# Nanobody mutants against a Marvinvirus helix-turn-helix protein

The target was a helix-turn-helix DNA binding protein from Marvinvirus, possibly one domain of it.

Target sequence: MGADQYPEFKKITEPVFADVEAIVMMARDRYYLPLKAVERRVAAHLMHRSGMCYQEIAEVMRVRKRSVERYLEHPVPPIYDIDENGQRVSVSIETLTNMSVEVDTIAV

Starting nanobody (VHH), 124 residues: QVKLEESGGGSVQTGGSLRLTCAASGRTNIFFSIGWFRQAPGKEREFVSGINLIYESTGYADSVKGRFTISRDNAKNTVDLQMNSLKPEDTAIYYCAASEDFKYKTDPADYDYWGQGTQVTVSS

Modelled complex:
Amino acid sequence: MGADQYPEFKKITEPVFADVEAIVMMARDRYYLPLKAVERRVAAHLMHRSGMCYQEIAEVMRVRKRSVERYLEHPVPPIYDIDENGQRVSVSIETLTNMSVEVDTIAV
Amino acid sequence: QVKLEESGGGSVQTGGSLRLTCAASGRTNIFFSIGWFRQAPGKEREFVSGINLIYESTGYADSVKGRFTISRDNAKNTVDLQMNSLKPEDTAIYYCAASEDFKYKTDPADYDYWGQGTQVTVSS
């Protein structure tokens, strides 16, 4: 069933490299960055999970609201980045969502 | 405002263990990494260990590698430093620090928020 339901998207079984810092900065700081396709999809999902409406997301990303609708209709592909030790690390949307919420994340 | 508070310091004998905890409060979503630093009398603060809060990747100074373990407790929202096989040379004031840089750094100058410090004393 997977990616075959979305012919304009490849079946994604392996993580895709993404600039996680850029994704988080755009989603949290609401500042436009020139992101590639996978990064835009993740950023749109993050902004939506943080409570932003489609129009606000579109304004931050400098895209049409219809594009935001399209991003949010598709699942986020698995992504990876490179850590401080040069190692590949998988990053989940749940981890990124937790970092985009303004709460005490380290205190008891 | 970001506030960092260390706990768990104290005195132990050589070979002993201590667990330090760094608790953060306030606007904690603005930093992405936590570092532990230490300062012995007459010396500069030196990097001990760091953790990236998004990747959860970790790093250690050579002098503590294999003996110290940095970890994040998601349930308590704390960053801990487990110190095993302690030596007299580990005696210092230990500080936790937070950085707005996306990746942890080893230079104290790259950290914007600091705790008050907690004393660790290791005796023979």
């Amino acid at each position: 069933m997977g990616a075959d339901q979305y012919p304009e998207f490849k079946k994604i079984t392996e993580p895709v490299f993404a600039d996680v810092e850029a994704i988080v900065m755009m989603a949290r700081d609401r500042y436009y960055l020139p992101l590639k396709a996978v990064e835009r999809r993740v950023a749109a999902h993050l902004m939506h999970r943080s409570g932003m409406c489609y129009q606000e997301i579109a304004e931050v990303m400098r895209v049409r609201k219809r594009s935001v609708e399209r991003y949010l209709e598709h699942p986020v592909p698995p992504i990876y980045d490179i850590d401080e030790n040069g190692q590949r690390v998988s990053v989940s949307i749940e981890t990124l969502t937790n970092m985009s919420v303004e709460v005490d994340t380290i205190a008891v | 405002q970001v506030k960092l508070e260390e706990s768990g310091g104290g005195s132990v004998q050589t070979g002993g263990s201590l667990r330090l905890t760094c608790a953060a409060s306030g606007r904690t979503n603005i930093f992405f990494s936590i570092g532990w630093f230490r300062q012995a009398p007459g010396k500069e603060r030196e990097f001990v260990s760091g953790i990236n809060l998004i990747y959860e990747s970790t790093g250690y100074a050579d002098s503590v590698k294999g003996r110290f373990t940095i970890s994040r407790d998601n349930a308590k929202n704390t960053v801990d430093l487990q110190m095993n096989s302690l030596k007299p040379e580990d005696t210092a004031i230990y500080y936790c620090a937070a950085s707005e840089d996306f990746k942890y750094k080893t230079d104290p100058a790259d950290y914007d928020y600091w705790g008050q410090g907690t004393q660790v004393t290791v005796s023979s």

The site combined a helical surface, including target Val20, Glu21, Val24, Arg28 and Met99, with an acidic stretch of strand and loop from Asp81 to Asn85, beside Val89 and Val91. The starting nanobody reached it with all three CDR loops. Numbering is sequential along each chain and follows no antibody scheme.

All structures and binding changes here were computed by a model, and none was measured at the bench. Each mutant carried one or more swaps in the nanobody and was compared with the reference, the best design up to that point.

## 1. F32A, K103T, Y104A

With F32A in CDR1 and K103T and Y104A in CDR3, computed binding went down. Binder Phe32 had rested against target Val24, Arg28 and Met99, while binder Lys103 and Tyr104 had hydrogen-bonded along the target's Ile82 to Asn85 stretch. The mutant docked differently, with its Thr103 at target Arg41 and His74 and its new alanines only grazing the surface. Trimming these side chains together probably left too little to hold the original pose. The starting design remained the reference.

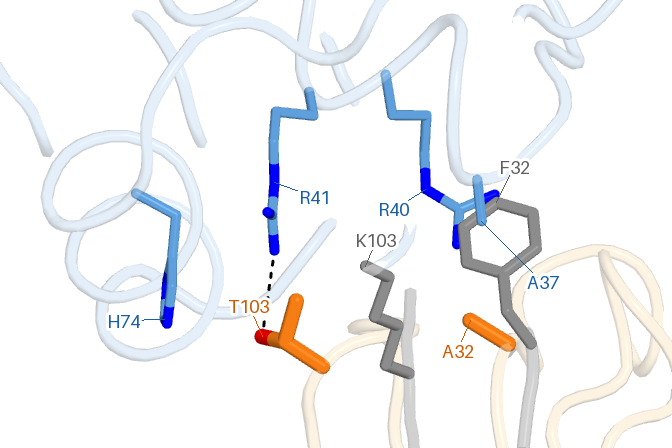
K103T and F32A with target Ala37, Arg40, Arg41 and His74, the old binder laid onto the new pose; old side chains are gray, new ones orange and target residues blue. Here and below, any dashes link polar atoms that lie close in one sampled model; the description keeps to bonds found in a majority of the models.

## 2. D101L, Y104W, D112Q

The CDR3 swaps D101L, Y104W and D112Q were predicted to stabilize the complex. Binder Trp104 lay against target Glu84 and kept the tyrosine's backbone hydrogen bond to it, but lost the bond to target Asn85. The other two positions had no lasting target contact before or after. Removing two negative charges may have suited this acidic site, or the larger ring may have covered Glu84 better. All three swaps were carried forward.

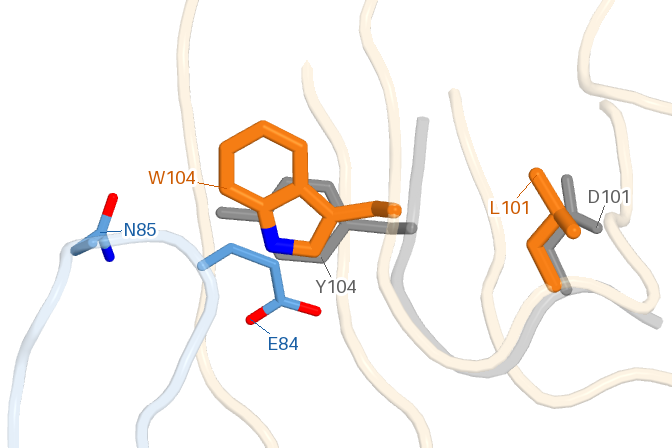
Y104W and D101L, shown with target Glu84 and Asn85.

## 3. N52T, T58I

Pairing N52T with T58I in CDR2 sent computed binding sharply down. Binder Asn52 had hydrogen-bonded to target Glu84, and the backbone of binder Thr58 to target Asn85. The mutant could not be placed reliably, so its contacts were unknown. Either swap could have upset the fit to this polar loop, and both were dropped.

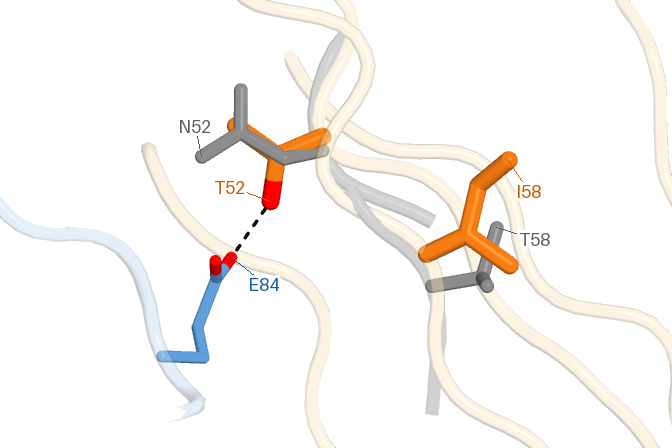
N52T and T58I, shown with target Glu84.

## 4. F102L, T106K

For F102L and T106K, both in CDR3, predicted affinity was higher. Binder Phe102 had touched target Val20 and Glu21. Leucine kept those contacts, reached target Met99 and added a backbone hydrogen bond to Glu21. Binder Lys103 also gained a salt bridge with target Asp81, although binder Phe32 lost target Val24 and binder Tyr55 lost target Val20.

The smaller side chain may have let CDR3 settle closer. Binder Lys106 made no persistent contact, but its charge could also have helped. This mutant became the reference.

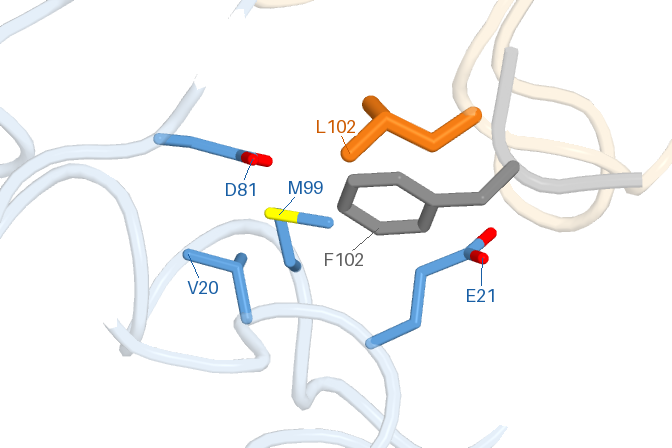
F102L, shown with target Val20, Glu21, Asp81 and Met99.

## 5. S57N

On its own, S57N in CDR2 was predicted to destabilize the complex severely. Like the serine, binder Asn57 sat against target Asp83 and hydrogen-bonded to Glu84, so the contacts did not explain the loss. The larger amide may have been cramped beside the target loop. Serine was retained.

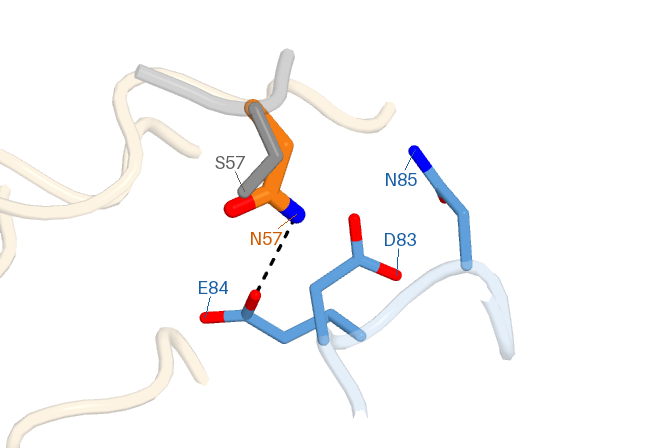
S57N, shown with target Asp83, Glu84 and Asn85.

## 6. Y55F, K103I

Combining Y55F in CDR2 with K103I in CDR3 gave a much lower predicted affinity, and no dependable pose. Both original residues had engaged target Asp81, binder Tyr55 through a hydrogen bond and binder Lys103 through a salt bridge. The lysine had also bonded to the backbone of target Ile82. Neither new side chain could donate a hydrogen bond, so the target carboxylate probably lost its partners. The reference was unchanged.

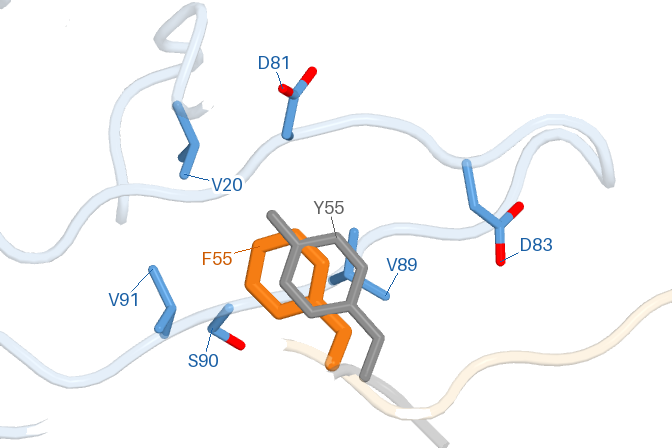
Y55F, shown with target Val20, Asp81, Asp83, Val89, Ser90 and Val91.

## 7. F31I, E100S

After F31I in CDR1 and E100S in CDR3, computed binding went up. Binder position 31 had no consistent target contact with either side chain. Binder Glu100 had none either, and the serine only brushed target Glu21. Removing a negative charge near that glutamate may have eased repulsion, though the swaps were not tested apart. Both were kept.

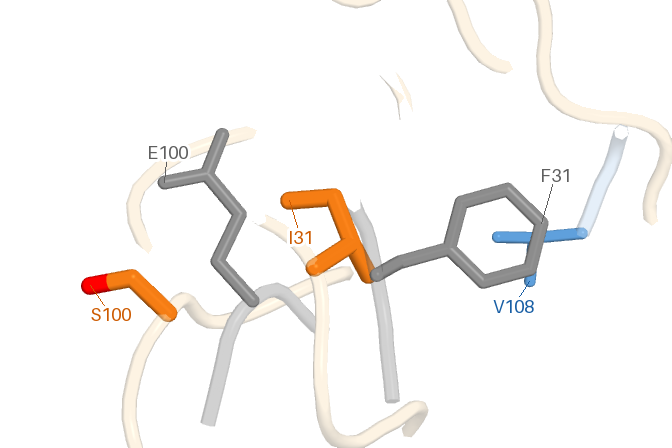
E100S and F31I, shown with target Val108.

## 8. N52G

The CDR2 swap N52G made computed binding fall steeply. Binder Asn52 had both lain against target Glu84 and hydrogen-bonded to it, whereas glycine hardly reached it. In the binder's CDR3, Leu101 gained contact with target Glu21 while Leu102 lost Met99. As the only swap, this pointed to the asparagine side chain as an anchor, although glycine may also have loosened the loop. It was not adopted.

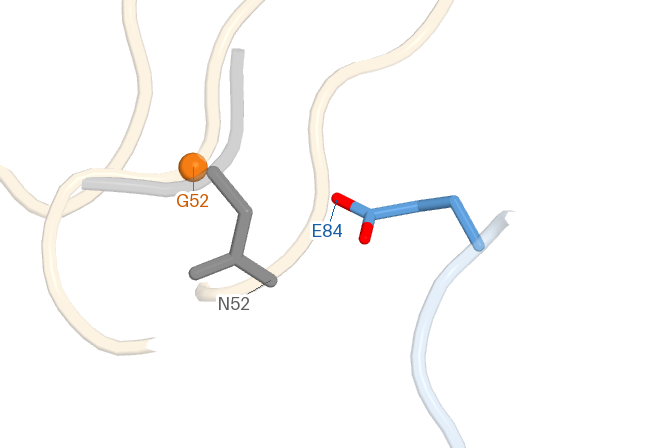
N52G, shown with target Glu84.

## 9. I54V, Y55F

Together, I54V and Y55F in CDR2 lowered the predicted affinity. Binder Val54 still touched target Met99, as isoleucine had. Binder Phe55 kept the ring's contacts with target Asp81, Val89 and Val91 and added Val20 and Asp83, but it could not hydrogen-bond to Asp81. The pose shifted, and binder Leu102 lost target Met99. Broader ring contact apparently did not make up for the missing hydroxyl, though the shorter valine may have shared the cost. Neither swap was kept.

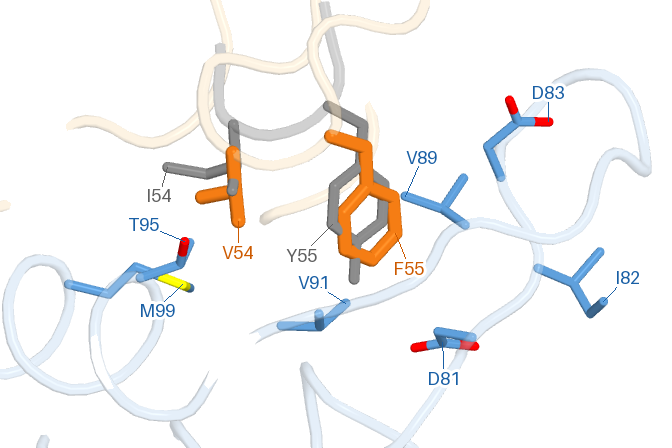
Y55F and I54V, shown with target Asp81, Ile82, Asp83, Val89, Val91, Thr95 and Met99.

## 10. N29D, I30S, I34M

The CDR1 swaps N29D, I30S and I34M left computed binding essentially unchanged. Binder Asn29 had touched target Glu102 and Val103, and aspartate kept only Val103. Binder position 30 skimmed target Arg28 before and after, while position 34 stayed out of regular contact. This edge of the interface seemed tolerant, and the reference stood.

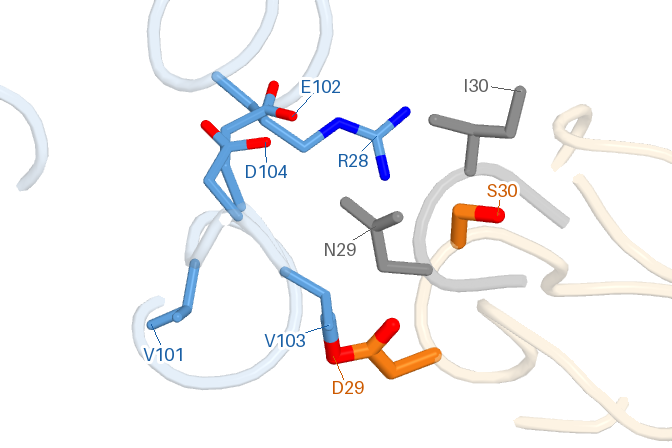
N29D and I30S, shown with target Arg28, Val101, Glu102, Val103 and Asp104.

## 11. R27I, I30V

With R27I and I30V, also in CDR1, predicted affinity was about the same. Binder position 27 traded a faint contact with target Asp104 for faint ones with Val103 and Val108. Binder Val30 settled against target Val103, where isoleucine had only grazed Arg28. The added hydrophobic contact brought no net gain, and the swaps were set aside.

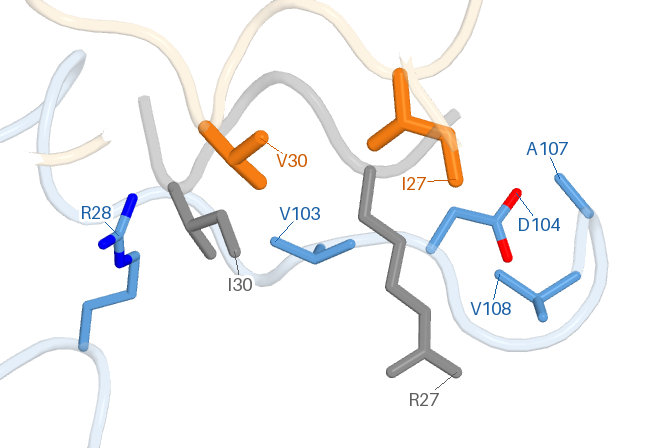
R27I and I30V, shown with target Arg28, Val103, Asp104, Ala107 and Val108.

## 12. R27K, L102Q

Introducing R27K in CDR1 and L102Q in CDR3 was predicted to destabilize the complex greatly. Binder Leu102 had nestled among target Val20, Glu21 and Met99, but glutamine kept only a light touch on Glu21. A new backbone hydrogen bond from binder Lys103 to that glutamate did not compensate. Binder position 27 was peripheral with either residue, so the likelier cause was a polar amide in a largely hydrophobic spot. The mutant was discarded.

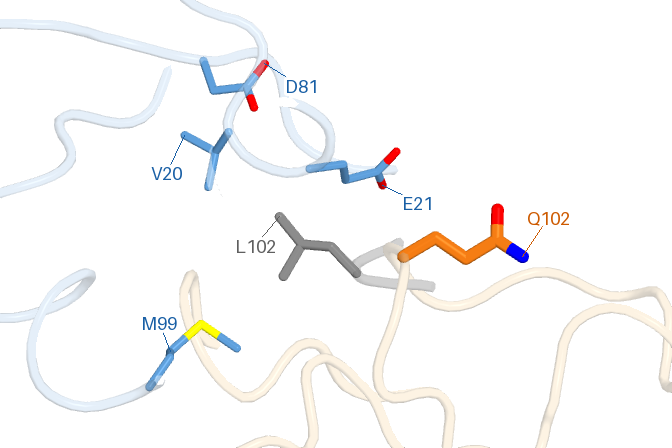
L102Q, shown with target Val20, Glu21, Asp81 and Met99.

## 13. G26F

The lone CDR1 swap G26F raised the predicted affinity. Neither glycine nor phenylalanine made a sustained target contact, but nearby residues gained some. Binder Arg27 formed a salt bridge with target Glu102, and binder Asn29 came to rest against target Arg28. Replacing a flexible glycine may have steered the loop into a better shape for these contacts. This mutant became the reference.

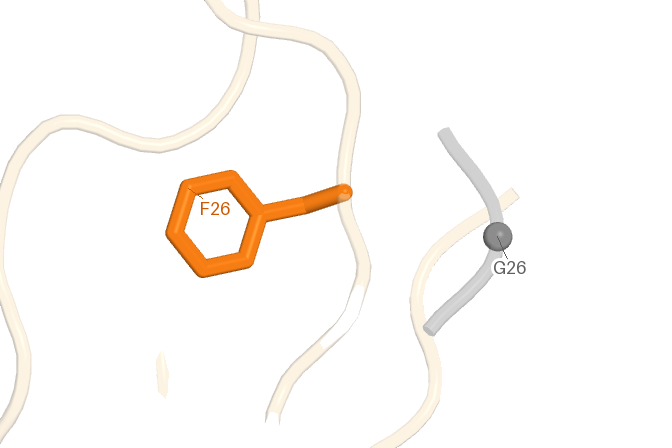
G26F, with the old binder laid onto the new pose and no target residue close enough to be drawn.

## 14. N52K

With N52K in CDR2, computed binding dropped heavily. Binder Asn52 had been hydrogen-bonded to target Glu84, and the lysine mutant had no trustworthy pose. A positive charge might seem a natural partner for glutamate, but the long side chain probably could not fit where the compact amide had. Asparagine stayed.

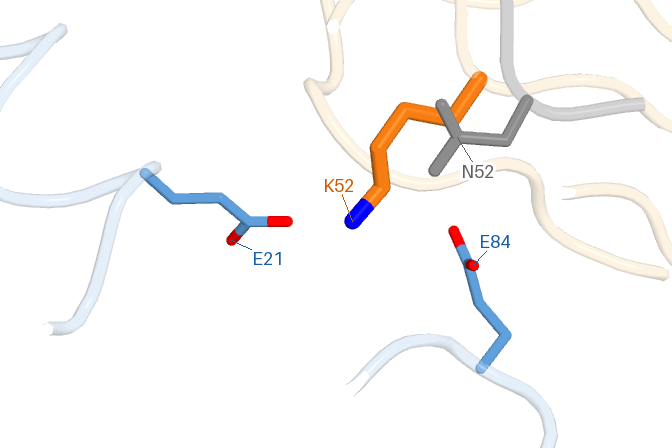
N52K, shown with target Glu21 and Glu84.

## 15. L101I

The CDR3 swap L101I was predicted to leave the stability of the complex about where it was. Both side chains made only marginal contact with target Glu21, and neighboring binder Leu102 lost target Val20 without evident cost. Branching appeared to matter little here, and the reference kept leucine.

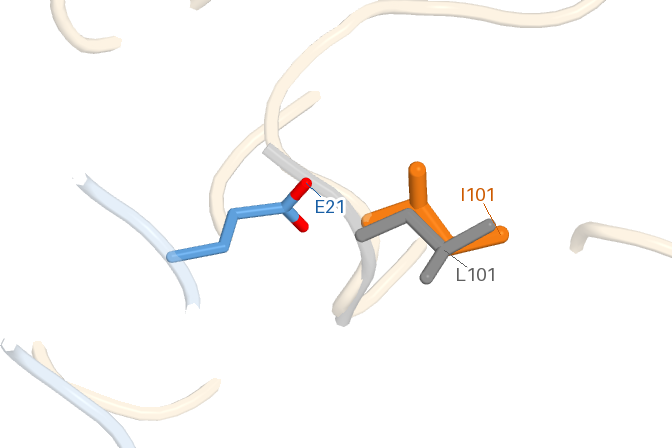
L101I, shown with target Glu21.

## 16. N52T, L101V, L102V

For N52T in CDR2 with L101V and L102V in CDR3, predicted affinity was far lower. Binder Thr52 still hydrogen-bonded to target Glu84 but no longer fitted snugly against it. Binder Val102 kept the backbone bond to target Glu21 and touched Val24, yet lost Val20 and Met99. Binder position 101 remained marginal.

Elsewhere, binder Phe32 gained target Val24 and Arg28, binder Ile54 gained target Thr95, and binder Asn29 lost its backbone bond to Arg28. Poorer fit at binder positions 52 and 102 was a plausible cause, though their shares could not be separated. None of the swaps was retained.

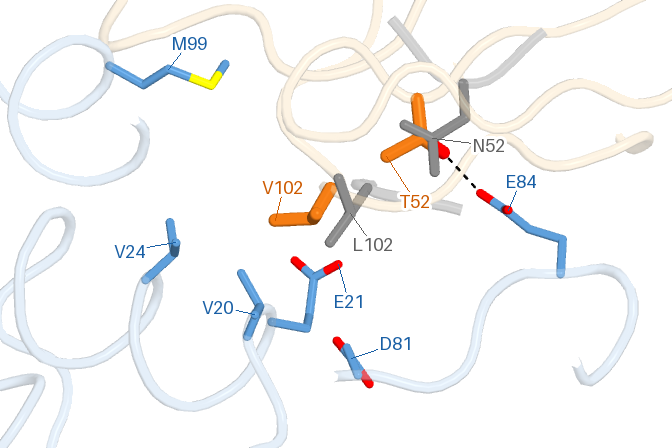
L102V and N52T, shown with target Val20, Glu21, Val24, Asp81, Glu84 and Met99.

## 17. Y55V, W104M

When Y55V in CDR2 was combined with W104M in CDR3, computed binding went far down, and the model could not settle on a pose. Binder Tyr55 had hydrogen-bonded to target Asp81 and covered Asp83, Val89 and Val91. Binder Trp104 had bonded to target Glu84 through both backbone and side chain. Valine and methionine offered neither broad rings nor side-chain donors, which probably undermined the hold on the acidic stretch. The reference kept both aromatics.

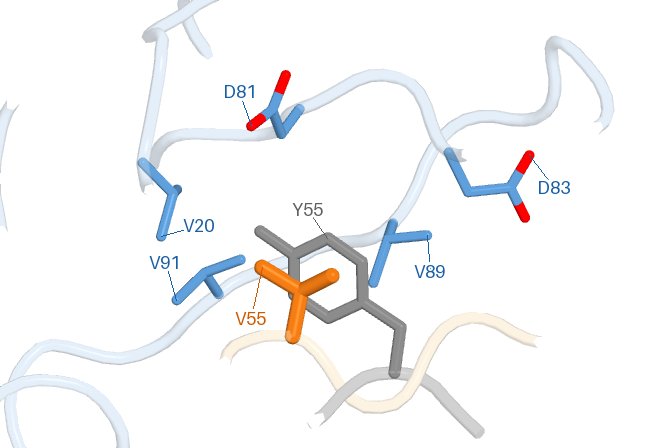
Y55V, shown with target Val20, Asp81, Asp83, Val89 and Val91.

## 18. L102F

Restoring the original CDR3 residue with L102F was predicted to destabilize the complex. Binder Phe102 kept leucine's contacts with target Val20, Glu21 and Met99 and added Val24, but lost the backbone hydrogen bond to Glu21. The bulkier ring may have held the backbone away. This isolated swap supported a role for leucine in the gain of mutant 4, and leucine was kept.

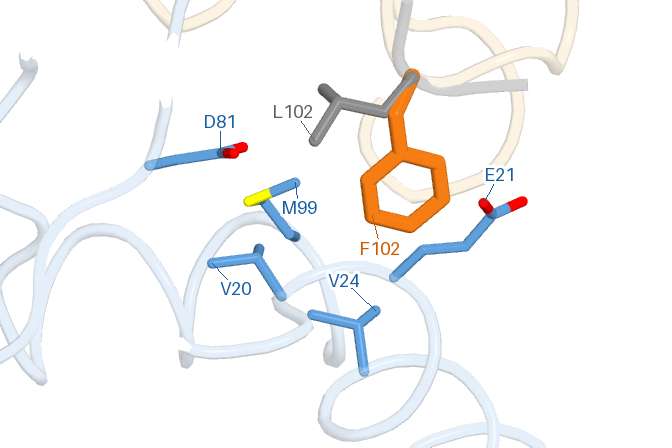
L102F, shown with target Val20, Glu21, Val24, Asp81 and Met99.

## The final design and what the predictions favor

The best design was mutant 13, which carried G26F, F31I, E100S, D101L, F102L, Y104W, T106K and D112Q. Its predicted affinity was far higher than that of the starting nanobody, and its interface was modelled with confidence.

Final sequence: QVKLEESGGGSVQTGGSLRLTCAASFRTNIIFSIGWFRQAPGKEREFVSGINLIYESTGYADSVKGRFTISRDNAKNTVDLQMNSLKPEDTAIYYCAASSLLKWKKDPADYQYWGQGTQVTVSS

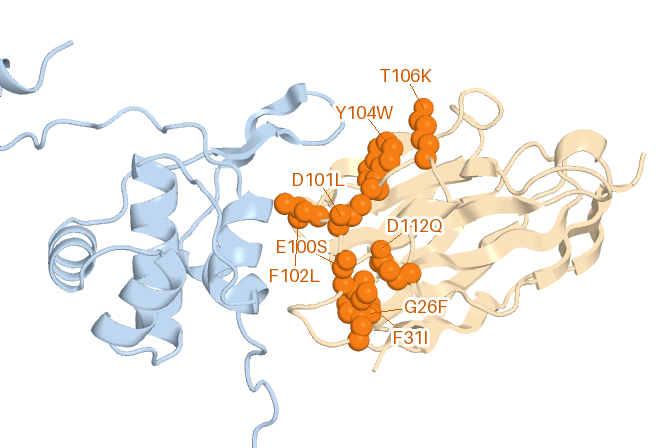
The whole final complex, with the target in pale blue, the binder in pale orange and side chains that differ from the start as orange spheres.

Along the target's acidic stretch, the predictions favored hydrogen-bond donors of the right size. Target Glu84 was best served by binder Asn52, Ser57 and Trp104, with the asparagine and serine each outperforming the single replacements tried. Target Asp81 was paired with the hydroxyl of binder Tyr55 and the charge of binder Lys103, though swaps at those positions always came with others.

On the helices, the predictions favored a medium-sized aliphatic residue, leucine, at binder position 102, with binder Phe32 and Ile54 also covering target Met99. Binder Phe26 seemed to help indirectly by positioning CDR1, whose contacts were otherwise fairly tolerant of change. Less negative charge in CDR3 accompanied gains but was never tested alone.

The changes to avoid, by these predictions, were resizing binder Asn52, enlarging Ser57, stripping the donors that face target Asp81 and Glu84, and placing a polar or bulky aromatic side chain at binder position 102.